Student: The target is the molybdopterin synthase sulfur carrier subunit from Bacillaceae: MNKVLFFAHLRDAVGKELIEINASGKTVGELKEELTEKYHLPRMETVMTAINEEFASNDEVIQDGDEIAFIPPVSGG

The starting antibody Fv, numbered sequentially along each chain, is: VH: QVQLVQSGAEVKKPGASVKVSCKASGYTSTTSDMNWVRQAPGQGLEWMGEIIIKFGIPYYDEKFQGRVTMTRDTSISTAYMELSRLRSDDTAVYYCARLEHEGDTLKEYWGQGTTVTVSS VL: DIQMTQSPSFLSASVGDRVTITCRASQSIDILVAWYQQKPEKAPKRLIYKASILLSGVPSRFSGSGSGTEFTLTISSLQPEDFATYYCQQVYPPYETFGQGTKLEIK

Modelled complex:
Amino acid sequence: MNKVLFFAHLRDAVGKELIEINASGKTVGELKEELTEKYHLPRMETVMTAINEEFASNDEVIQDGDEIAFIPPVSGG
Amino acid sequence: QVQLVQSGAEVKKPGASVKVSCKASGYTSTTSDMNWVRQAPGQGLEWMGEIIIKFGIPYYDEKFQGRVTMTRDTSISTAYMELSRLRSDDTAVYYCARLEHEGDTLKEYWGQGTTVTVSS
Amino acid sequence: DIQMTQSPSFLSASVGDRVTITCRASQSIDILVAWYQQKPEKAPKRLIYKASILLSGVPSRFSGSGSGTEFTLTISSLQPEDFATYYCQQVYPPYETFGQGTKLEIK
Repeated sequence: MNKVLFFAHLRDAVGKELIEINASGKTVGELKEELTEKYHLPRMETVMTAINEEFASNDEVIQDGDEIAFIPPVSGG
Repeated sequence: QVQLVQSGAEVKKPGASVKVSCKASGYTSTTSDMNWVRQAPGQGLEWMGEIIIKFGIPYYDEKFQGRVTMTRDTSISTAYMELSRLRSDDTAVYYCARLEHEGDTLKEYWGQGTTVTVSS
Repeated sequence: DIQMTQSPSFLSASVGDRVTITCRASQSIDILVAWYQQKPEKAPKRLIYKASILLSGVPSRFSGSGSGTEFTLTISSLQPEDFATYYCQQVYPPYETFGQGTKLEIK
């Protein structure tokens, strides 16, 4: 199982700050696509991802027990 | 219950800076964000920005970019908003606000507001 | 840069009336709209998020609707405590913008 954390406007879009799902074996990019469709998330391709509080690329494979945080890009970017 | 208590009213001269604090007490989520909104006398609400408490990452509205700094100190559950190079049209009430998910329930908490008066 | 335009700016109504406030976005923002109530000298209170979902403790006489560029807040039977200023807010990334407000006065 994985905890997925949403921050800033993503919390408003999802309506939750945290969800629990099984994303083990998916890439970060695959998870972003799934959540974008489910919650109608805008501009997820620009969103930064942290796995266990370390920034991760879209190609990174999620492991069981990982905590994933989606963090919008800093303004001016 | 979450409570947000802001620092007291301030009177400043043009060109000065002001730093407003917002202390959260009670139960708070580790994933919560702190928003800053101001309201000039007789005017509407103006979003200034927000800070992700967990990571200390701020997001500023374009109008305030370069003049505003948002920070936090997690050890004392306090967020800060500093506005520099103050002008008379920065006279306003400054609010902090926090959206909390308590189970399946969404609740929003506001500080009491901090009046900042900029006058010569 | 998304602008939110509310109408009307002022609304005078009687207790028991049905009132509707409209907010238009300068570009599509899907359903990413919140509505706020503010009474004089008080902090604002969020009533609705995602265009139509009520926050906990908000009376059921409040409702919201819309998607894309046009959104409405409706009060089905106005009560004395509903006398306030109402704001829409877009939360479409990367920035948030409030509408200019609608002052609801009791006739």

Tutor: All structures and effects here are computed predictions, with no lab measurement behind them.

Student: The first candidate has heavy-chain mutations H:I52Y and H:K54V. Both original residues rest on target F7, and H:K54 forms a salt bridge with target E53. Would this impair recognition?

Tutor: Yes, severely, the prediction says. No reliable pose emerges, so I can only infer that tyrosine crowds target F7 or that the salt bridge is missed.

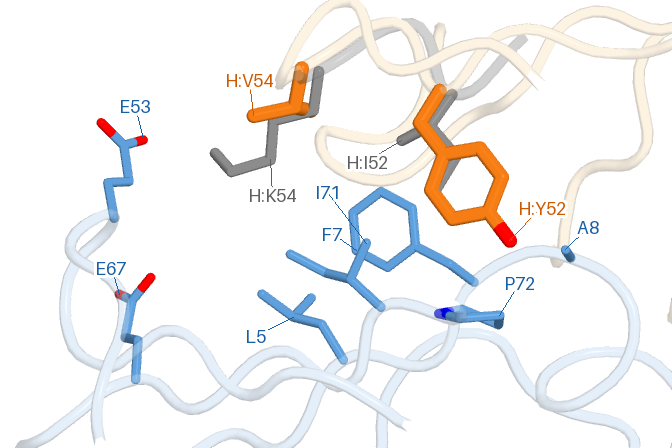
H:I52Y and H:K54V near target F7 and E53, with old side chains gray, new ones orange and target residues blue. Dashes in these pictures mark polar contacts in a single prediction; the text goes by what most predictions agree on, which may be fewer bonds.

Student: H:S32 grazes target R11 and E17, and light-chain L:Y92 lies against target P42. Do H:S32Y and L:Y92F make a weaker or stronger partner?

Tutor: Neither, as modelled. L:F92 still covers P42, suggesting the hydroxyl is dispensable here. H:Y32 only brushes R11, and H:S29 and H:T31 lose their hydrogen bonds to E17.

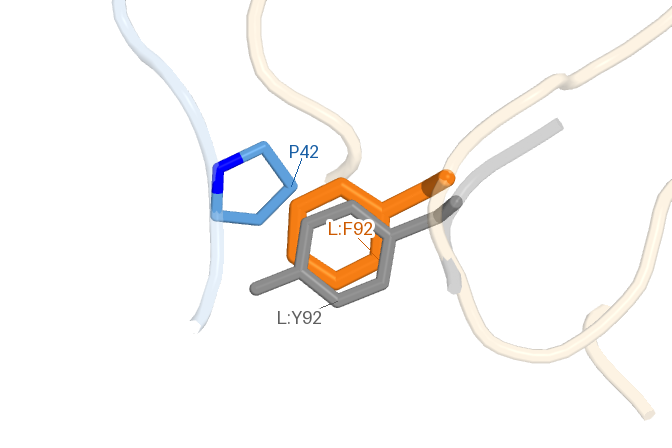
L:Y92F beside target P42.

Student: H:T31 touches target L5 and F7 and hydrogen-bonds to E17. What's the verdict on H:T31V together with H:S32Y?

Tutor: Indifferent: no real change is predicted. H:V31 keeps only L5, H:Y32 has no stable contact, and H:K54 gains a salt bridge to target E67. The threonine's hydrogen bond seems expendable.

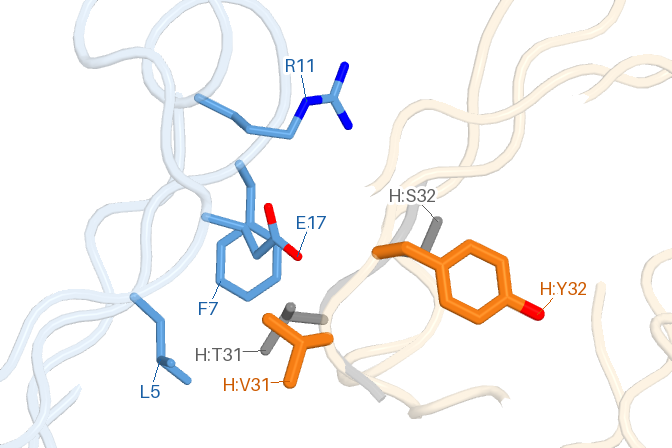
H:T31V and H:S32Y near target L5, F7, R11 and E17.

Student: H:F55 sits against target F7, A69 and I71. Is H:F55G, paired with H:T31S, worth pursuing?

Tutor: No, predicted binding is far worse, with no dependable pose. Stripping the ring from that hydrophobic patch is the likely cause, though the mutations aren't separated.

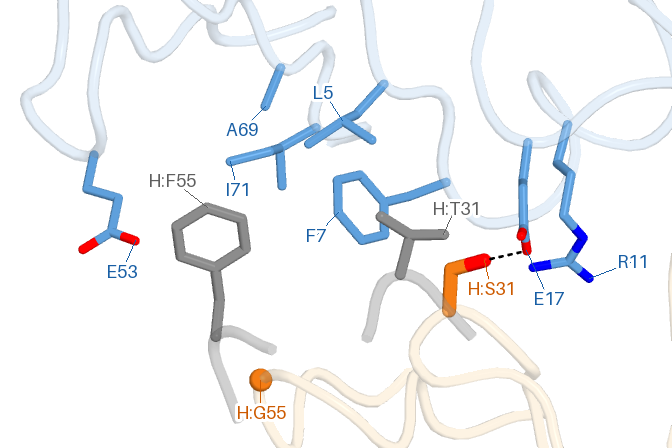
H:T31S and H:F55G near target L5, F7, A69 and I71.

Student: H:D33 makes a salt bridge with target R11 and hydrogen-bonds to the backbone of target A8. Suppose H:D33A with H:S32D impairs recognition. True?

Tutor: True, and the predicted loss is large. The pose is uncertain, but a carboxylate moved one position along probably cannot replace those bonds.

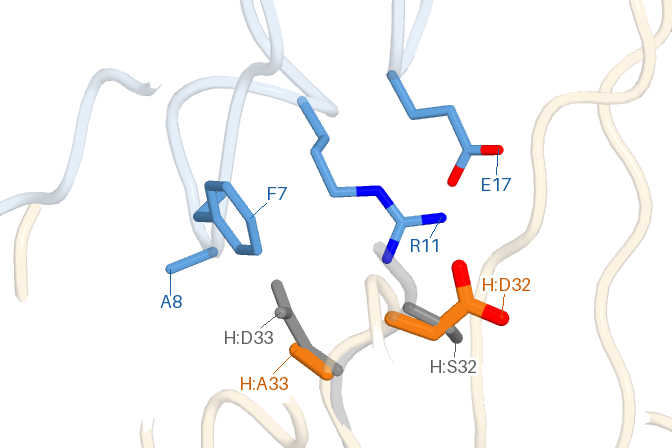
H:D33A and H:S32D near target A8, R11 and E17.

Student: L:P93 nestles against target H9 and P42. Is the L:P93T variant weaker or stronger?

Tutor: Much stronger in the prediction, and it becomes the parent sequence. The threonine only skims target H9 and R43, but the neighboring L:Y92 backbone now hydrogen-bonds to R43. Farther away, H:K54 pairs with target E67 and H:F55 reaches target A50. Removing proline's backbone constraint may let the loop settle better.

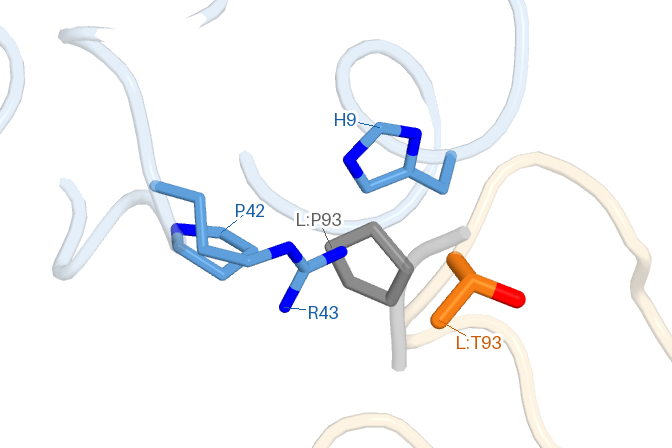
L:P93T near target H9, P42 and R43.

Student: H:I57 lightly touches target I71 and V74, while L:Y95 hydrogen-bonds to the backbone of target S75. What's the verdict on H:I57T with L:Y95G?

Tutor: Unfavorable: much weaker predicted binding, without a trustworthy pose. Glycine may remove an anchor and loosen the loop, though the more polar threonine could contribute.

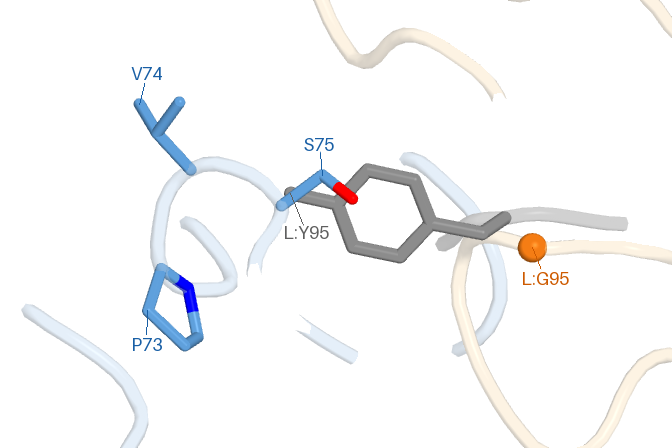
L:Y95G near target P73, V74 and S75.

Student: H:H101 lies along target K16 and E17, bonding to the backbones of G15 and K16. L:D30 grazes target H40. Are H:H101E and L:D30Q worth pursuing together?

Tutor: Yes, binding is predicted to improve, and both enter the parent sequence. H:E101 makes backbone-mediated hydrogen bonds with target E17 despite their like charges, while L:Q30 stays peripheral. H:S32 also gains a hydrogen bond to target R11. The new bonds may outweigh the repulsion, but neither mutation can take sole credit.

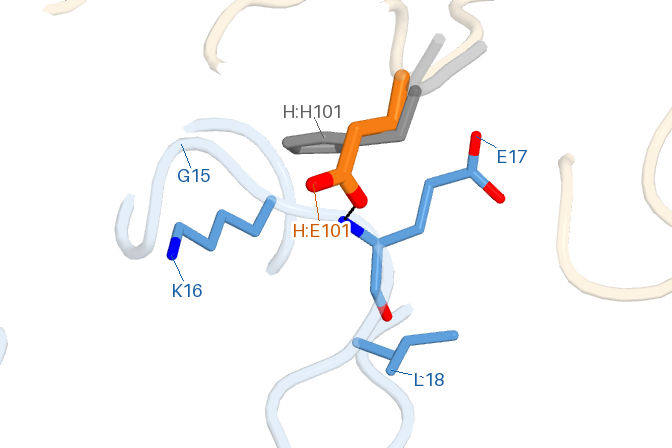
H:H101E beside target G15, K16 and E17.

Student: H:D33 now holds target F7, A8 and R11, and L:Y95 contacts target V74 and G76. Would H:D33E with L:Y95I impair recognition?

Tutor: Yes, recognition is expected to suffer. H:E33 keeps the aspartate's contacts, whereas L:I95 loses the hydrogen bond to V74's backbone and merely brushes target S75. That points toward the missing tyrosine, without clearing the longer acid.

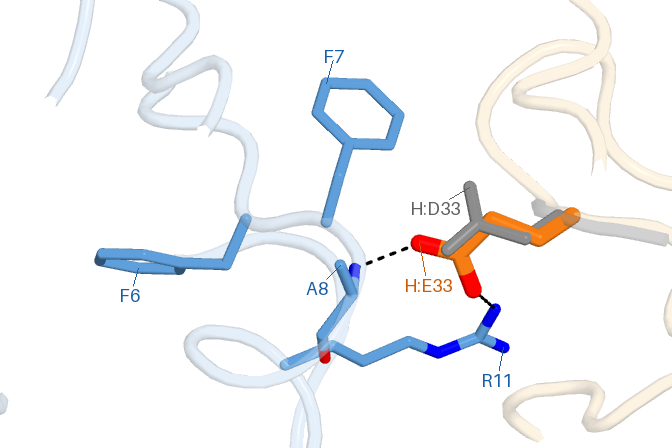
H:D33E near target F7, A8 and R11.

Student: H:E101 rests on target K16 and E17. Does H:E101N give a weaker or stronger partner?

Tutor: Apparently neither, by the prediction. Asparagine keeps that packing and a hydrogen bond to E17's backbone, so the negative charge seems optional.

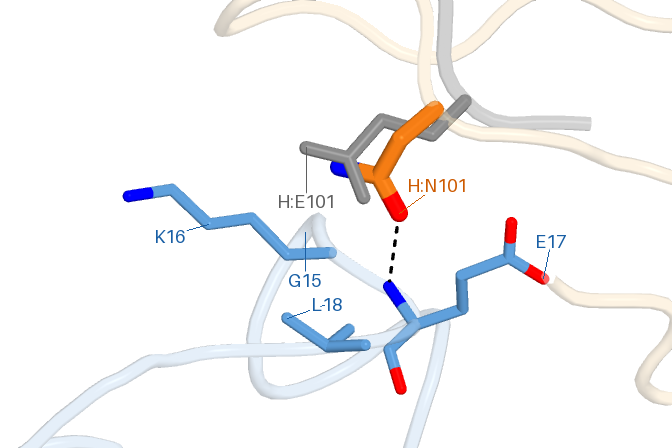
H:E101N beside target K16 and E17.

Student: With H:S32 now hydrogen-bonded to target R11, what's the verdict on H:S32Y alone?

Tutor: Indifferent: computed binding holds steady. Tyrosine only skims target F7 and R11, but the H:T31 backbone picks up a bond to R11, perhaps compensating.

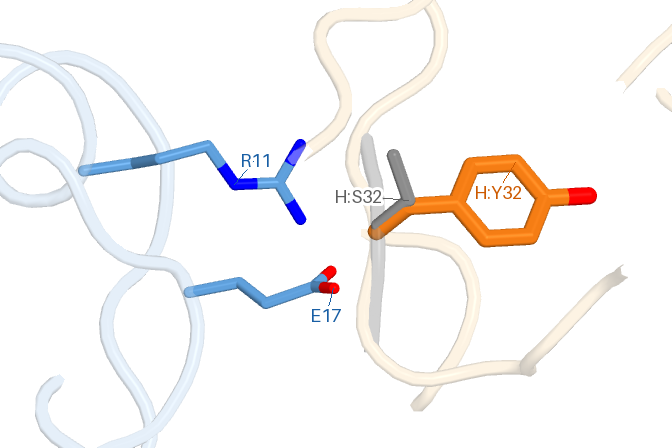
H:S32Y near target R11 and E17.

Student: H:K54 touches target L5 and F7 and pairs with E53 and E67. H:Y59 covers target P72 and V74, bonding to P72's backbone. Is H:K54N with H:Y59F worth pursuing?

Tutor: No, it is predicted to bind worse. H:N54 retains only F7, and H:F59 keeps its packing without the hydrogen bond. Losing the salt bridges, the hydroxyl or both could explain it.

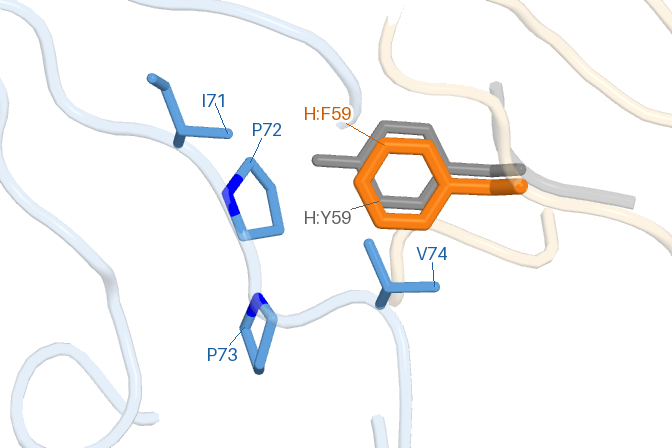
H:Y59F near target P72 and V74.

Student: L:Q30 brushes target H40 and P42, and L:V91 sits against target D12. Is it true that L:Q30G with L:V91I would impair recognition?

Tutor: True, according to the prediction. L:G30 has no lasting contact, and L:I91 still meets D12. Elsewhere, L:K50 loses its packing on D12, H:F55 on target A50, and H:I57 on target I71. Extra bulk or a looser loop may shift the fit.

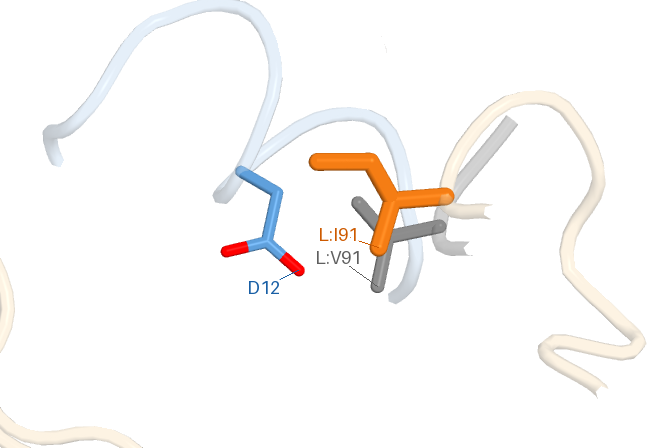
L:V91I beside target D12.

Student: H:E100 lies near the like-charged target E17, while H:E108 has no consistent target contact. Do H:E100F and H:E108M weaken or strengthen binding?

Tutor: They are predicted to strengthen it, and both join the parent sequence. H:F100 only grazes E17 and H:M108 makes no stable contact, but H:L106 now reaches target R11 and K16. Relief of repulsion and loop repacking are plausible reasons, with each mutation's share unknown.

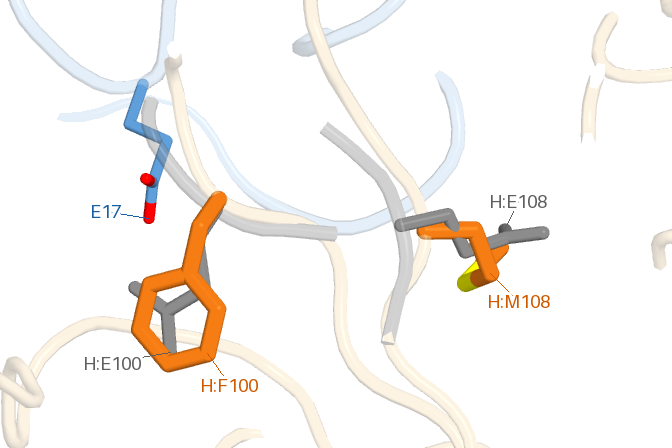
H:E100F and H:E108M with target E17.

Student: H:F55 now contacts target F7, A50, E53, A69 and I71, and L:L32 touches target A13 and P42. What's the verdict on H:F55D with L:L32F?

Tutor: Unfavorable: far weaker modelled binding. L:F32 keeps both contacts, but H:D55 scarcely reaches I71, and L:Y92 loses its bonds to target R43. An acid probably suits this hydrophobic patch beside E53 poorly, and the earlier glycine candidate also suggests the ring matters.

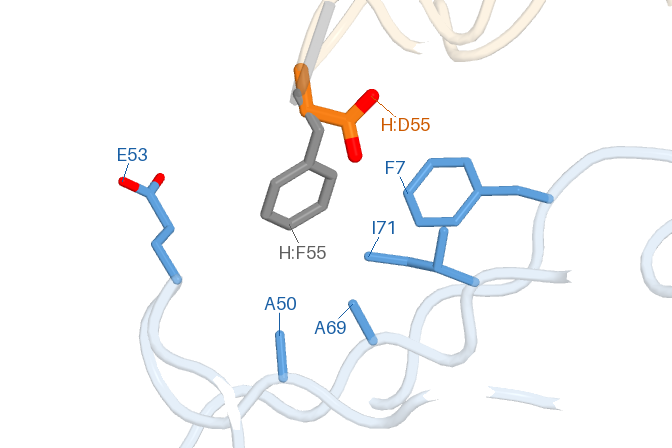
H:F55D near target F7, A50, E53, A69 and I71.

Student: Which candidate ranks highest overall?

Tutor: The one carrying L:P93T, H:H101E, L:D30Q, H:E100F and H:E108M, predicted to be far better than the start, with a confidently modelled interface: VH: QVQLVQSGAEVKKPGASVKVSCKASGYTSTTSDMNWVRQAPGQGLEWMGEIIIKFGIPYYDEKFQGRVTMTRDTSISTAYMELSRLRSDDTAVYYCARLFEEGDTLKMYWGQGTTVTVSS VL: DIQMTQSPSFLSASVGDRVTITCRASQSIQILVAWYQQKPEKAPKRLIYKASILLSGVPSRFSGSGSGTEFTLTISSLQPEDFATYYCQQVYTPYETFGQGTKLEIK

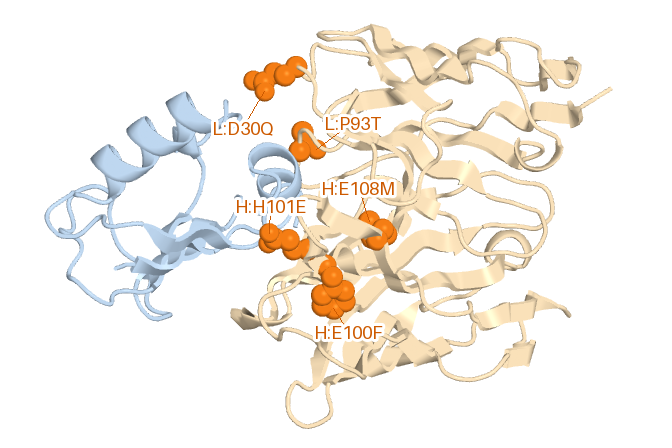
The whole final complex, with the target pale blue, the binder pale orange and side chains that differ from the start as orange spheres.

Student: What does this target want from a binder?

Tutor: The predictions favor hydrophobic cover around target F7 and I71, from aromatic H:F55 and aliphatic H:I52. They favor complementary charges nearby: H:D33 for target R11, and H:K54 for target E53 and E67. Tyrosines at H:59 and L:95 suit the backbone of the target's tail, and threonine beats proline at L:93. Near target K16 and E17, either glutamate or asparagine serves at H:101, while uncharged residues are preferred at H:100 and H:108 together.

They argue against glycine or an acid at H:55, moving the acid off H:33, and giving up H:K54 or those tyrosines, although these warnings all rest on paired mutations.